# Designing a minibinder against a Veg family protein

The target is a Veg family protein from Bacillota, possibly a single domain of it. Its binding site centres on a beta strand open to backbone pairing, with a hydrophobic patch bordered by acidic residues on one side and a lysine-bearing surface on the other.

Target sequence: MQENNLIQAIRSEVEQNIGRTVVVRADKGRKRIVTKEGVIENAFDDVFTVRISNSFDMERTVSYTYTDVLTSTVKLTVY

Starting minibinder, 81 residues: MIRIKPQEKDDIEIPVYYDKDKGPILIVMRDGDPEGVVIPLSDDQVKKDANGNIYAELRDEDVKSDEQREVLDELLKKLEQ

Folding the sequences together gives this model.
């Protein structure tokens, strides 16, 4: 399967799960693995956004790229 | 694309995305960090130049946190290179 087809499949899965809870595992390099929980908010051509569910009163939106999902730099678990 | 409102300097091209619920947003990513910072903009902050290029004007009041300012400052330094 070509890389472009894999990216499109990832984008489609993210689009289908807008509004769903997701756990995101991001490898930030230098032995830092960060895991966050949020809701998939929007999907654009090359990036998607997640509204992070902060257990305190803060709400913020972050982004990840489909390429980073393809390379496993970012791993998604949709609930 | 984003153009920080410089005093007398060149445009900086950073993409602006349009979210159907939040309107225009700016996404800023740092090298080595797969997680981007999302900064919502108001409609009056997104402009077009004479060539039709879209840019954004940010003011001190638009930067709500020290984290956002650090990310923006890092981006501006890199774009000056």
């Amino acid at each position: 399967m070509q890389e472009n087809n894999l990216i499109q499949a990832i984008r489609s899965e993210v689009e289908q799960n807008i509004g769903r809870t997701v756990v995101v595992r991001a490898d930030k390099g230098r032995k830092r693995i960060v895991t966050k929980e949020g809701v998939i908010e929007n999907a654009f051509d090359d990036v998607f956004t997640v509204r992070i569910s902060n257990s305190f009163d803060m709400e913020r939106t972050v982004s990840y790229t489909y390429t980073d999902v393809l390379t496993s730099t970012v791993k998604l678990t949709v609930y | 694309m984003i153009r920080i409102k410089p005093q007398e300097k060149d445009d900086i091209e950073i993409p602006v995305y349009y979210d159907k619920d939040k309107g225009p947003i700016l996404i800023v990513m740092r090298d080595g960090d797969p997680e981007g910072v999302v900064i919502p903009l108001s409609d009056d902050q997104v402009k077009k130049d004479a060539n039709g290029n879209i840019y954004a004007e940010l003011r001190d009041e638009d930067v709500k946190s020290d984290e956002q300012r650090e990310v923006l400052d890092e981006l501006l330094k890199k774009l000056e290179q």

Structures and binding outcomes here are all computed, and none is an experimental measurement.

At the start, binder Gly36 and Val38 pair through their backbones with target Ser63 and Thr61. Binder Tyr17 and Ile25 rest against target Phe44, while binder Asp33 and Glu35 form salt bridges to the target lysines. Each trial makes swaps in the working design, the best binder so far, and is compared with it.

## Trial 1

With glycine in place of Gln7, valine in place of Lys9 and lysine in place of Tyr17, predicted binding is essentially unchanged. Tyr17 lies against target Phe44 and Val47 and hydrogen-bonds to target Asp46. Lysine gives up target Val47 but forms a salt bridge with that aspartate, possibly an even trade. Positions 7 and 9 make no lasting contact, and the starting design stays.

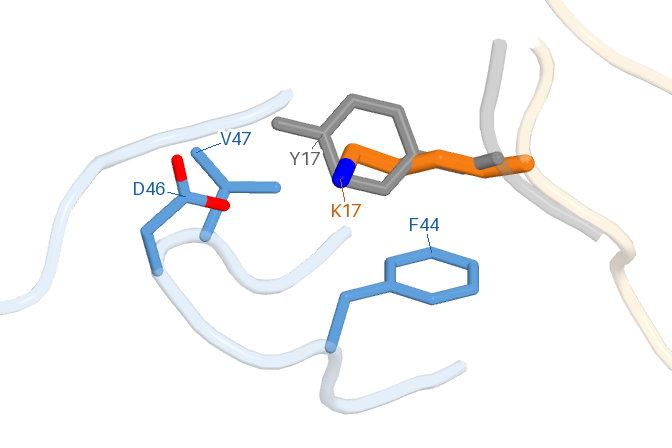
Lysine (new, orange) in place of Tyr17 (old, gray), with target Phe44, Asp46 and Val47 in blue. These views use one predicted model apiece and draw its polar contacts as dashes; the text follows the consensus of the predictions, so the two can differ.

## Trial 2

Phenylalanine in place of Lys22, isoleucine in place of Pro34 and leucine in place of Val38 are predicted to diminish binding greatly. In the working design, Lys22 pairs with target Glu41, Pro34 nestles against target Lys28, Thr73 and Val74, and Val38 lies along the target strand. The discarded variant has no reliable modelled placement, so the loss cannot be traced to one swap.

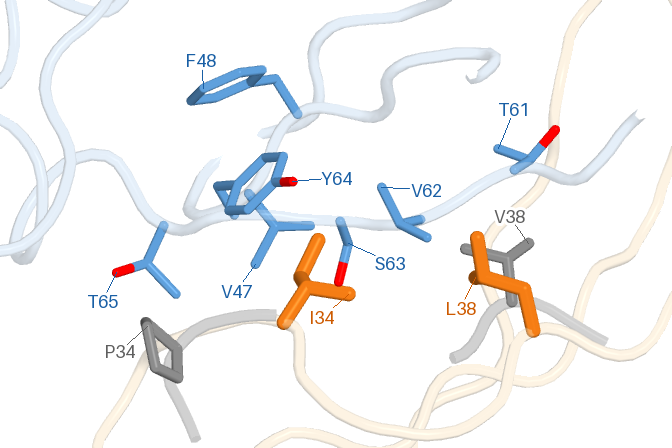
Isoleucine in place of Pro34 and leucine in place of Val38, overlaid on the earlier pose near target Thr61 to Thr65.

## Trial 3

Lysine in place of Glu13, leucine in place of Pro15 and serine in place of Asp19 are predicted to boost binding. Leu15 reaches target Val47, which proline did not, and binder Met29 joins it there. Ser19 preserves the hydrogen bond to target Asn42, while position 13 stays out of contact. Better hydrophobic coverage may explain the gain, although binder Lys22 now sits near the like-charged target Arg51. All three swaps carry forward.

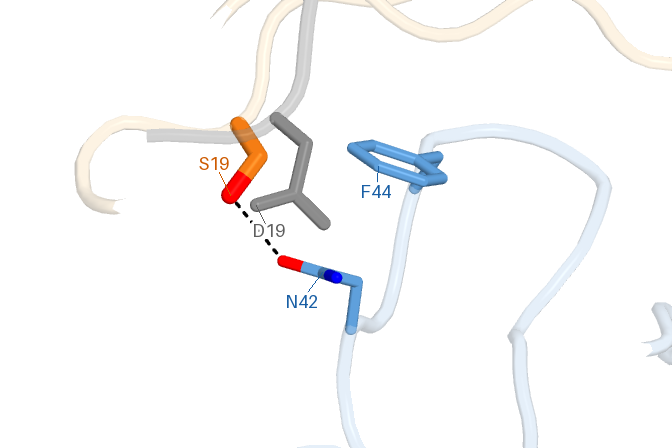
Serine in place of Asp19, beside target Asn42 and Phe44.

## Trial 4

With asparagine in place of Asp21, valine in place of Asp44 and isoleucine in place of Leu79, predicted binding is reduced. Asn21 only grazes target Glu41, and the other two positions have no lasting contact before or after. The contacts do not explain the decline, and the swaps are dropped.

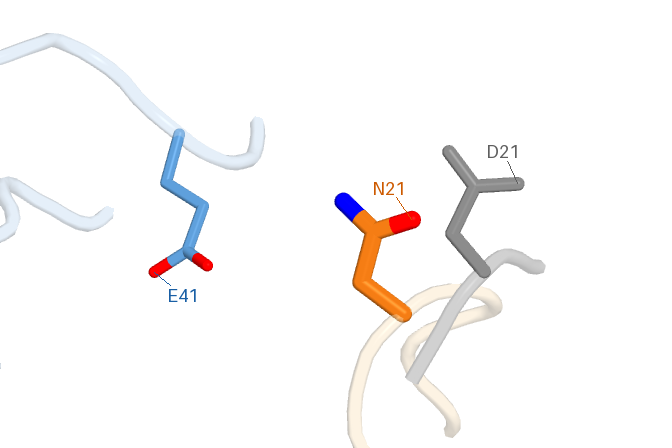
Asparagine in place of Asp21, near target Glu41.

## Trial 5

Valine in place of Ile27, valine in place of Pro34 and aspartate in place of Glu35 are together predicted to be very harmful. The shorter Val27 nearly loses touch with target Ser63. Val34 trades target Val74 for Ala26 and Tyr64, and Asp35 keeps the salt bridge to target Lys36 but loses target Lys28 and Val62. A looser fit around the paired strand may be responsible. None is kept.

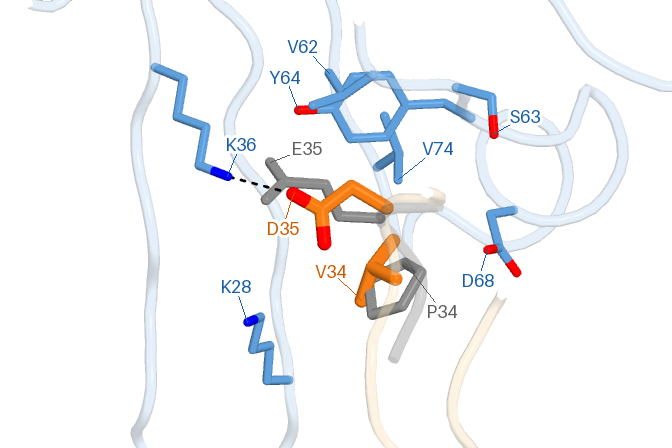
Valine in place of Pro34 and aspartate in place of Glu35, with target Lys28, Lys36, Tyr64 and Val74.

## Trial 6

Valine in place of Ile2, glutamate in place of Asp44 and valine in place of Leu76 are predicted to be harmless, with no real gain. These conservative swaps involve no lasting target contact, which probably explains why they matter little. The working design stays as it is.

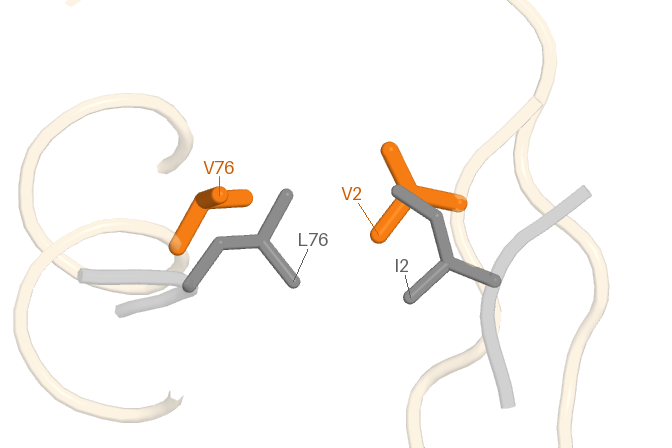
Valine in place of both Ile2 and Leu76, with no target residue close enough to draw.

## Trial 7

With arginine in place of Ile25, aspartate in place of Glu35 and serine in place of Val38, predicted binding is sharply reduced. The variant cannot be placed with confidence and is set aside. Ile25 normally covers target Phe44, and Val38 meets target Thr61, Val62 and Ser63. Polar replacements plausibly undermine that packing, though the shorter acid's effect cannot be separated out.

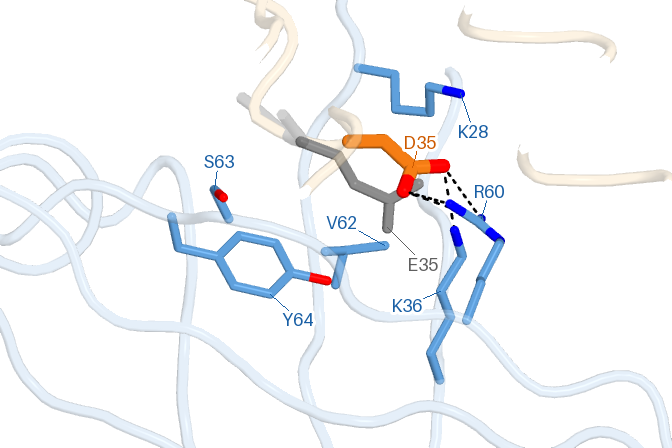
Aspartate in place of Glu35, with target Lys28, Lys36, Val62 and Tyr64.

## Trial 8

Tryptophan in place of Gly32, leucine in place of Glu35 and tryptophan in place of Val37 are predicted to diminish binding. Leu35 still lies against target Val62 and Tyr64 but cannot form glutamate's salt bridges to target Lys28 and Lys36. Neither tryptophan adds a firm contact, and binder Glu67 loses a salt bridge to target Arg60. Lost charge pairing is a likely cause, and the swaps are dropped.

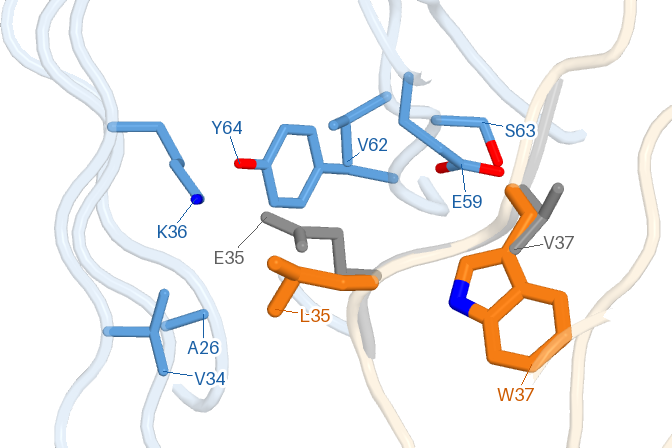
Leucine in place of Glu35 and tryptophan in place of Val37, near target Lys36, Val62, Ser63 and Tyr64.

## Trial 9

With leucine in place of Lys22, isoleucine in place of Met29 and valine in place of Leu58, predicted binding is improved. Position 22 gives up its salt bridge to target Glu41, but no longer holds a positive charge near target Arg51 and now rests on target Thr61. That exchange may be the benefit, since Ile29 touches target Val47 and Thr65 more lightly than methionine did and position 58 makes no lasting contact. This becomes the working design.

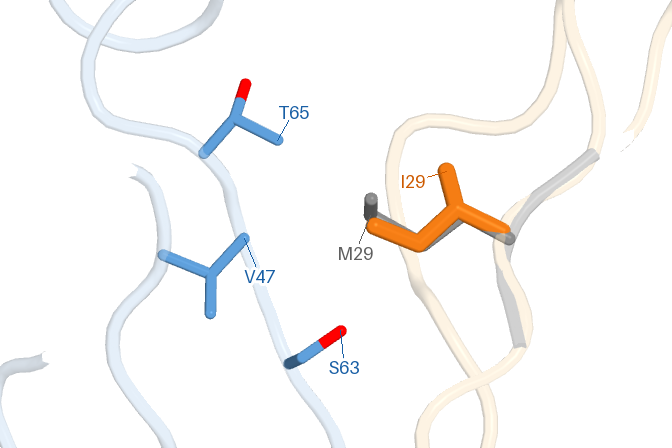
Isoleucine in place of Met29, with target Val47, Ser63 and Thr65.

## Trial 10

Phenylalanine in place of Leu15, isoleucine in place of Asp33 and threonine in place of Pro34 are predicted to be highly harmful. No dependable pose emerges. The swaps enlarge the side chain at target Val47, remove an acid paired with target Lys28 and replace a proline that may stiffen the binder's loop. Any could contribute, and none carries forward.

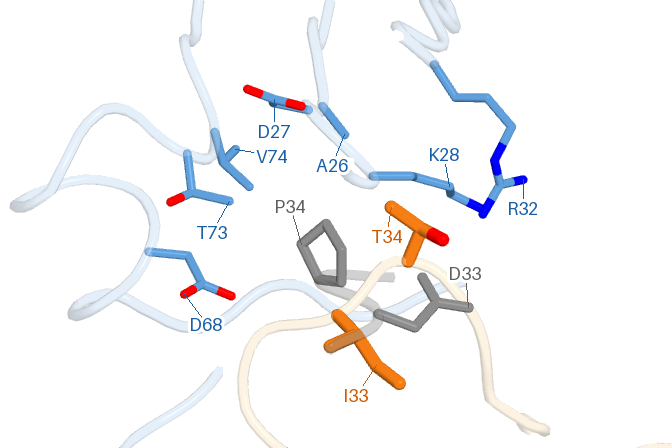
Isoleucine in place of Asp33 and threonine in place of Pro34, overlaid on the earlier pose near target Lys28, Thr73 and Val74.

## Trial 11

Valine in place of Tyr17, leucine in place of Ser19 and leucine in place of Ile27 are predicted to diminish binding severely. The variant's placement is uncertain, leaving only the old contacts as a guide. Leucine cannot reproduce serine's side-chain hydrogen bonding at target Asn42, valine may fall short of target Phe44, and Leu27 may fit target Ser63 differently. The working design stands.

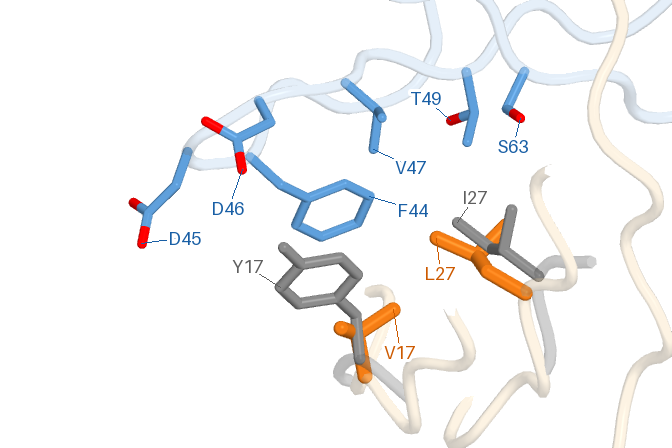
Valine in place of Tyr17 and leucine in place of Ile27, with target Phe44, Val47 and Ser63.

## Trial 12

With leucine in place of Asp21, isoleucine in place of Leu22 and tyrosine in place of Ile29, predicted binding is greatly reduced. Removing the negative charge near target Glu41 and laying Tyr29 against target Val47 and Thr65 both look favorable. However, binder positions 22, 34 and 35 lose their packing against target Thr61, Val74 and Val62 respectively, which may outweigh those gains. The swaps are discarded.

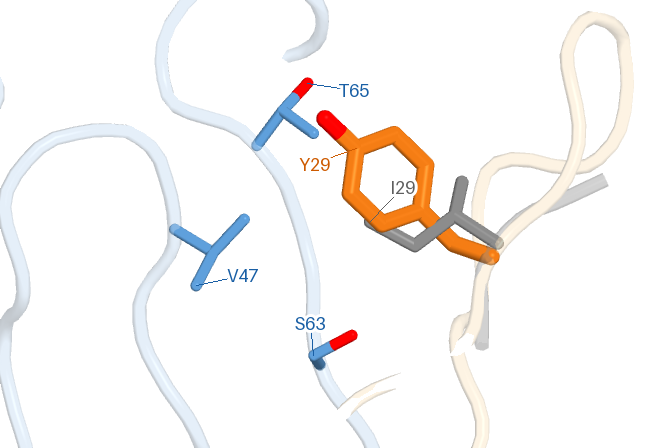
Tyrosine in place of Ile29, beside target Val47, Ser63 and Thr65.

## Trial 13

Leucine in place of Val38, leucine in place of Ile54 and aspartate in place of Lys64 are predicted to be harmful. Leu38 retains valine's packing and also reaches target Thr49, but binder Leu22 loses target Thr61, perhaps through crowding. Position 64 loses a faint touch on target Met58, and position 54 remains out of contact. None is adopted.

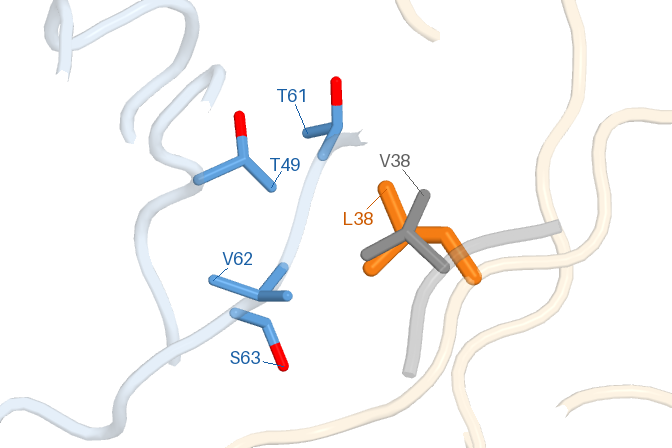
Leucine in place of Val38, with target Thr49, Thr61, Val62 and Ser63.

## Trial 14

Valine in place of Ile14, lysine in place of Tyr17 and aspartate in place of Glu35 are predicted to be helpful. Lys17 leaves target Val47, stays against target Phe44 and forms salt bridges to target Asp45 and Asp46. Its hydrocarbon stem and charged tip seem suited to this acid-rimmed patch. Asp35 hydrogen-bonds to target Tyr64 and, unlike in trial 5, holds both target Lys28 and Lys36. Position 14 makes no lasting contact.

Both interface swaps appeared earlier in variants that brought no gain, so their value may depend on the surrounding residues. All three enter the working design.

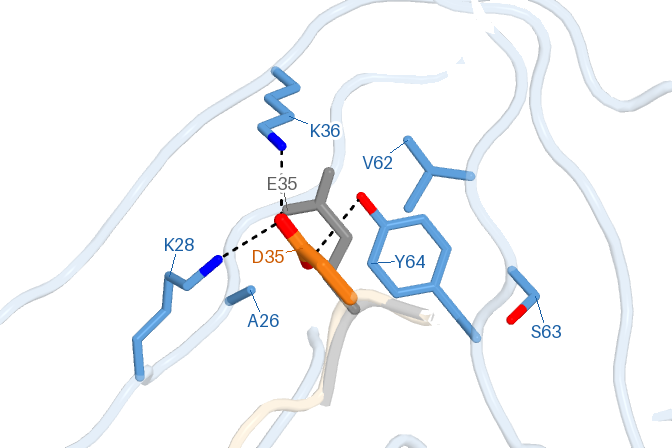
Aspartate in place of Glu35, among target Lys28, Lys36, Val62 and Tyr64.

## Trial 15

With alanine in place of Pro6, tyrosine in place of Lys17 and asparagine in place of Asp21, predicted binding is reduced. Tyrosine recovers target Val47 but forfeits the salt bridges to target Asp45 and Asp46, suggesting that charge is worth more here. Position 21 also loses contact with target Glu41, so the cause is not isolated; position 6 lies off the interface. The swaps are dropped.

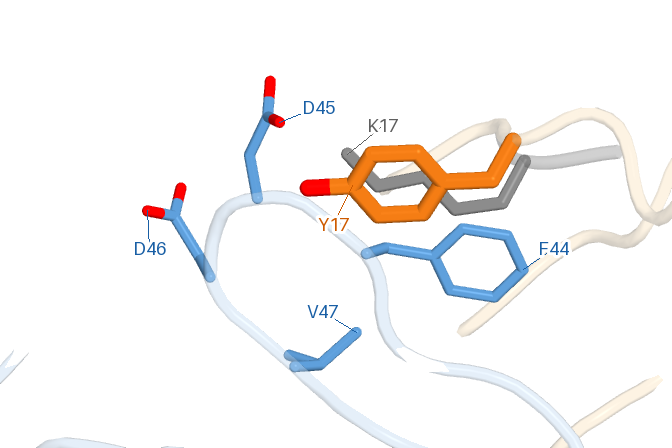
Tyrosine in place of Lys17, with target Phe44, Asp45, Asp46 and Val47.

## Trial 16

Histidine in place of Leu15, valine in place of Tyr18 and phenylalanine in place of Asp35 are predicted to diminish binding strongly. His15 still meets target Val47, and position 18 still just brushes target Phe44. Phe35 packs broadly but sacrifices the salt bridges to target Lys28 and Lys36 and the hydrogen bond to target Tyr64. As in trial 8, hydrophobic bulk appears a poor substitute for the acid. The working design is retained.

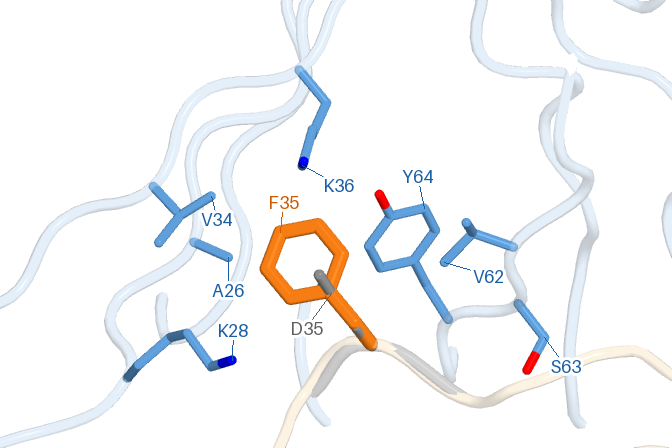
Phenylalanine in place of Asp35, with target Ala26, Lys28, Val34, Lys36 and Tyr64.

## Trial 17

Glutamate in place of Lys13, tyrosine in place of Lys17 and leucine in place of Val38 are predicted to be very harmful. The rejected variant has no trustworthy pose. Losing Lys17's attraction to the target aspartates and adding bulk beside target Thr61 would echo trials 15 and 13, but the charge reversal at position 13 could also matter.

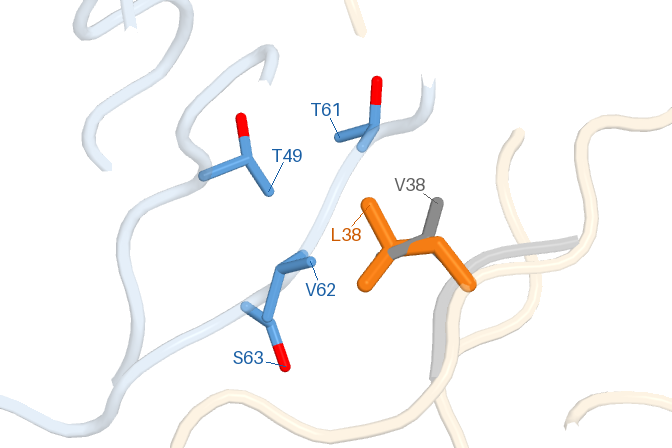
Leucine in place of Val38, overlaid on the earlier pose beside target Thr49, Thr61, Val62 and Ser63.

## Trial 18

With aspartate in place of Ser19, glutamate in place of Asp35 and proline in place of Gly36, predicted binding is steeply reduced. The first two swaps restore starting residues, so suspicion falls on proline. It lacks a backbone amide hydrogen and could disrupt the pairing of Gly36 with target Ser63, though no reliable pose is available to confirm this. The swaps are not kept.

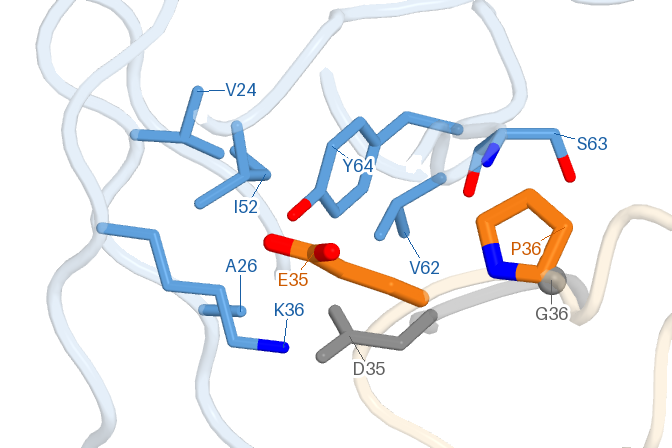
Glutamate in place of Asp35 and proline in place of Gly36, overlaid on the earlier pose near target Lys36, Val62, Ser63 and Tyr64.

## The final design

The best design overall comes from trial 14, and its predicted binding is greatly improved over the start. It carries Lys13, Leu15 and Ser19 from trial 3, Leu22, Ile29 and Val58 from trial 9, and Val14, Lys17 and Asp35 from trial 14.

Final sequence: MIRIKPQEKDDIKVLVKYSKDLGPILIVIRDGDPDGVVIPLSDDQVKKDANGNIYAEVRDEDVKSDEQREVLDELLKKLEQ

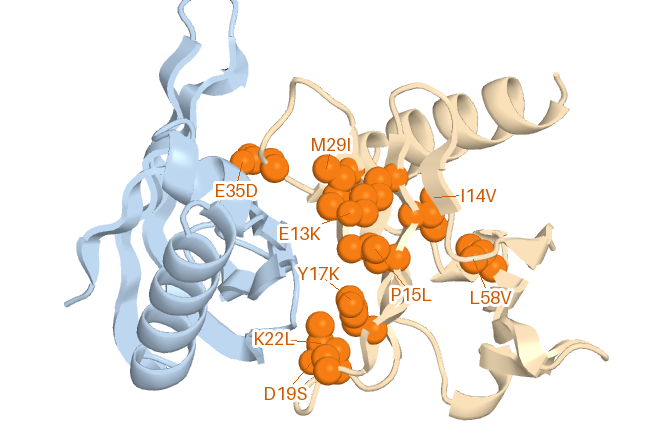
The final complex, with the target pale blue, the binder pale orange and side chains that differ from the start as orange spheres.

## What this target wants from a binder

Because swaps always come in groups, preferences at single positions are inferences. At the centre, the predictions favor a binder strand that pairs with target Ser63 through Gly36, supported by the branched hydrophobic side chains of Val38 and Ile27, with Leu22 against target Thr61.

On one side, they favor acids at binder positions 33 and 35 facing the target's Lys28 and Lys36, with Pro34 between them. On the other, they favor aliphatic Leu15 and Ile25 over target Val47 and Phe44, a lysine at 17 that reaches target Asp45 and Asp46, and a small hydrogen-bonding residue at 19 for target Asn42.

The predictions argue against hydrophobic residues at binder position 35, proline at 36, leucine or serine at 38, and replacing Pro34 or Ile27. Every variant that replaces binder Asp21 also fares worse, despite that residue's closeness to target Glu41. Extra packing is no assurance of better predicted binding, especially when it costs a salt bridge or a neighbour's contact.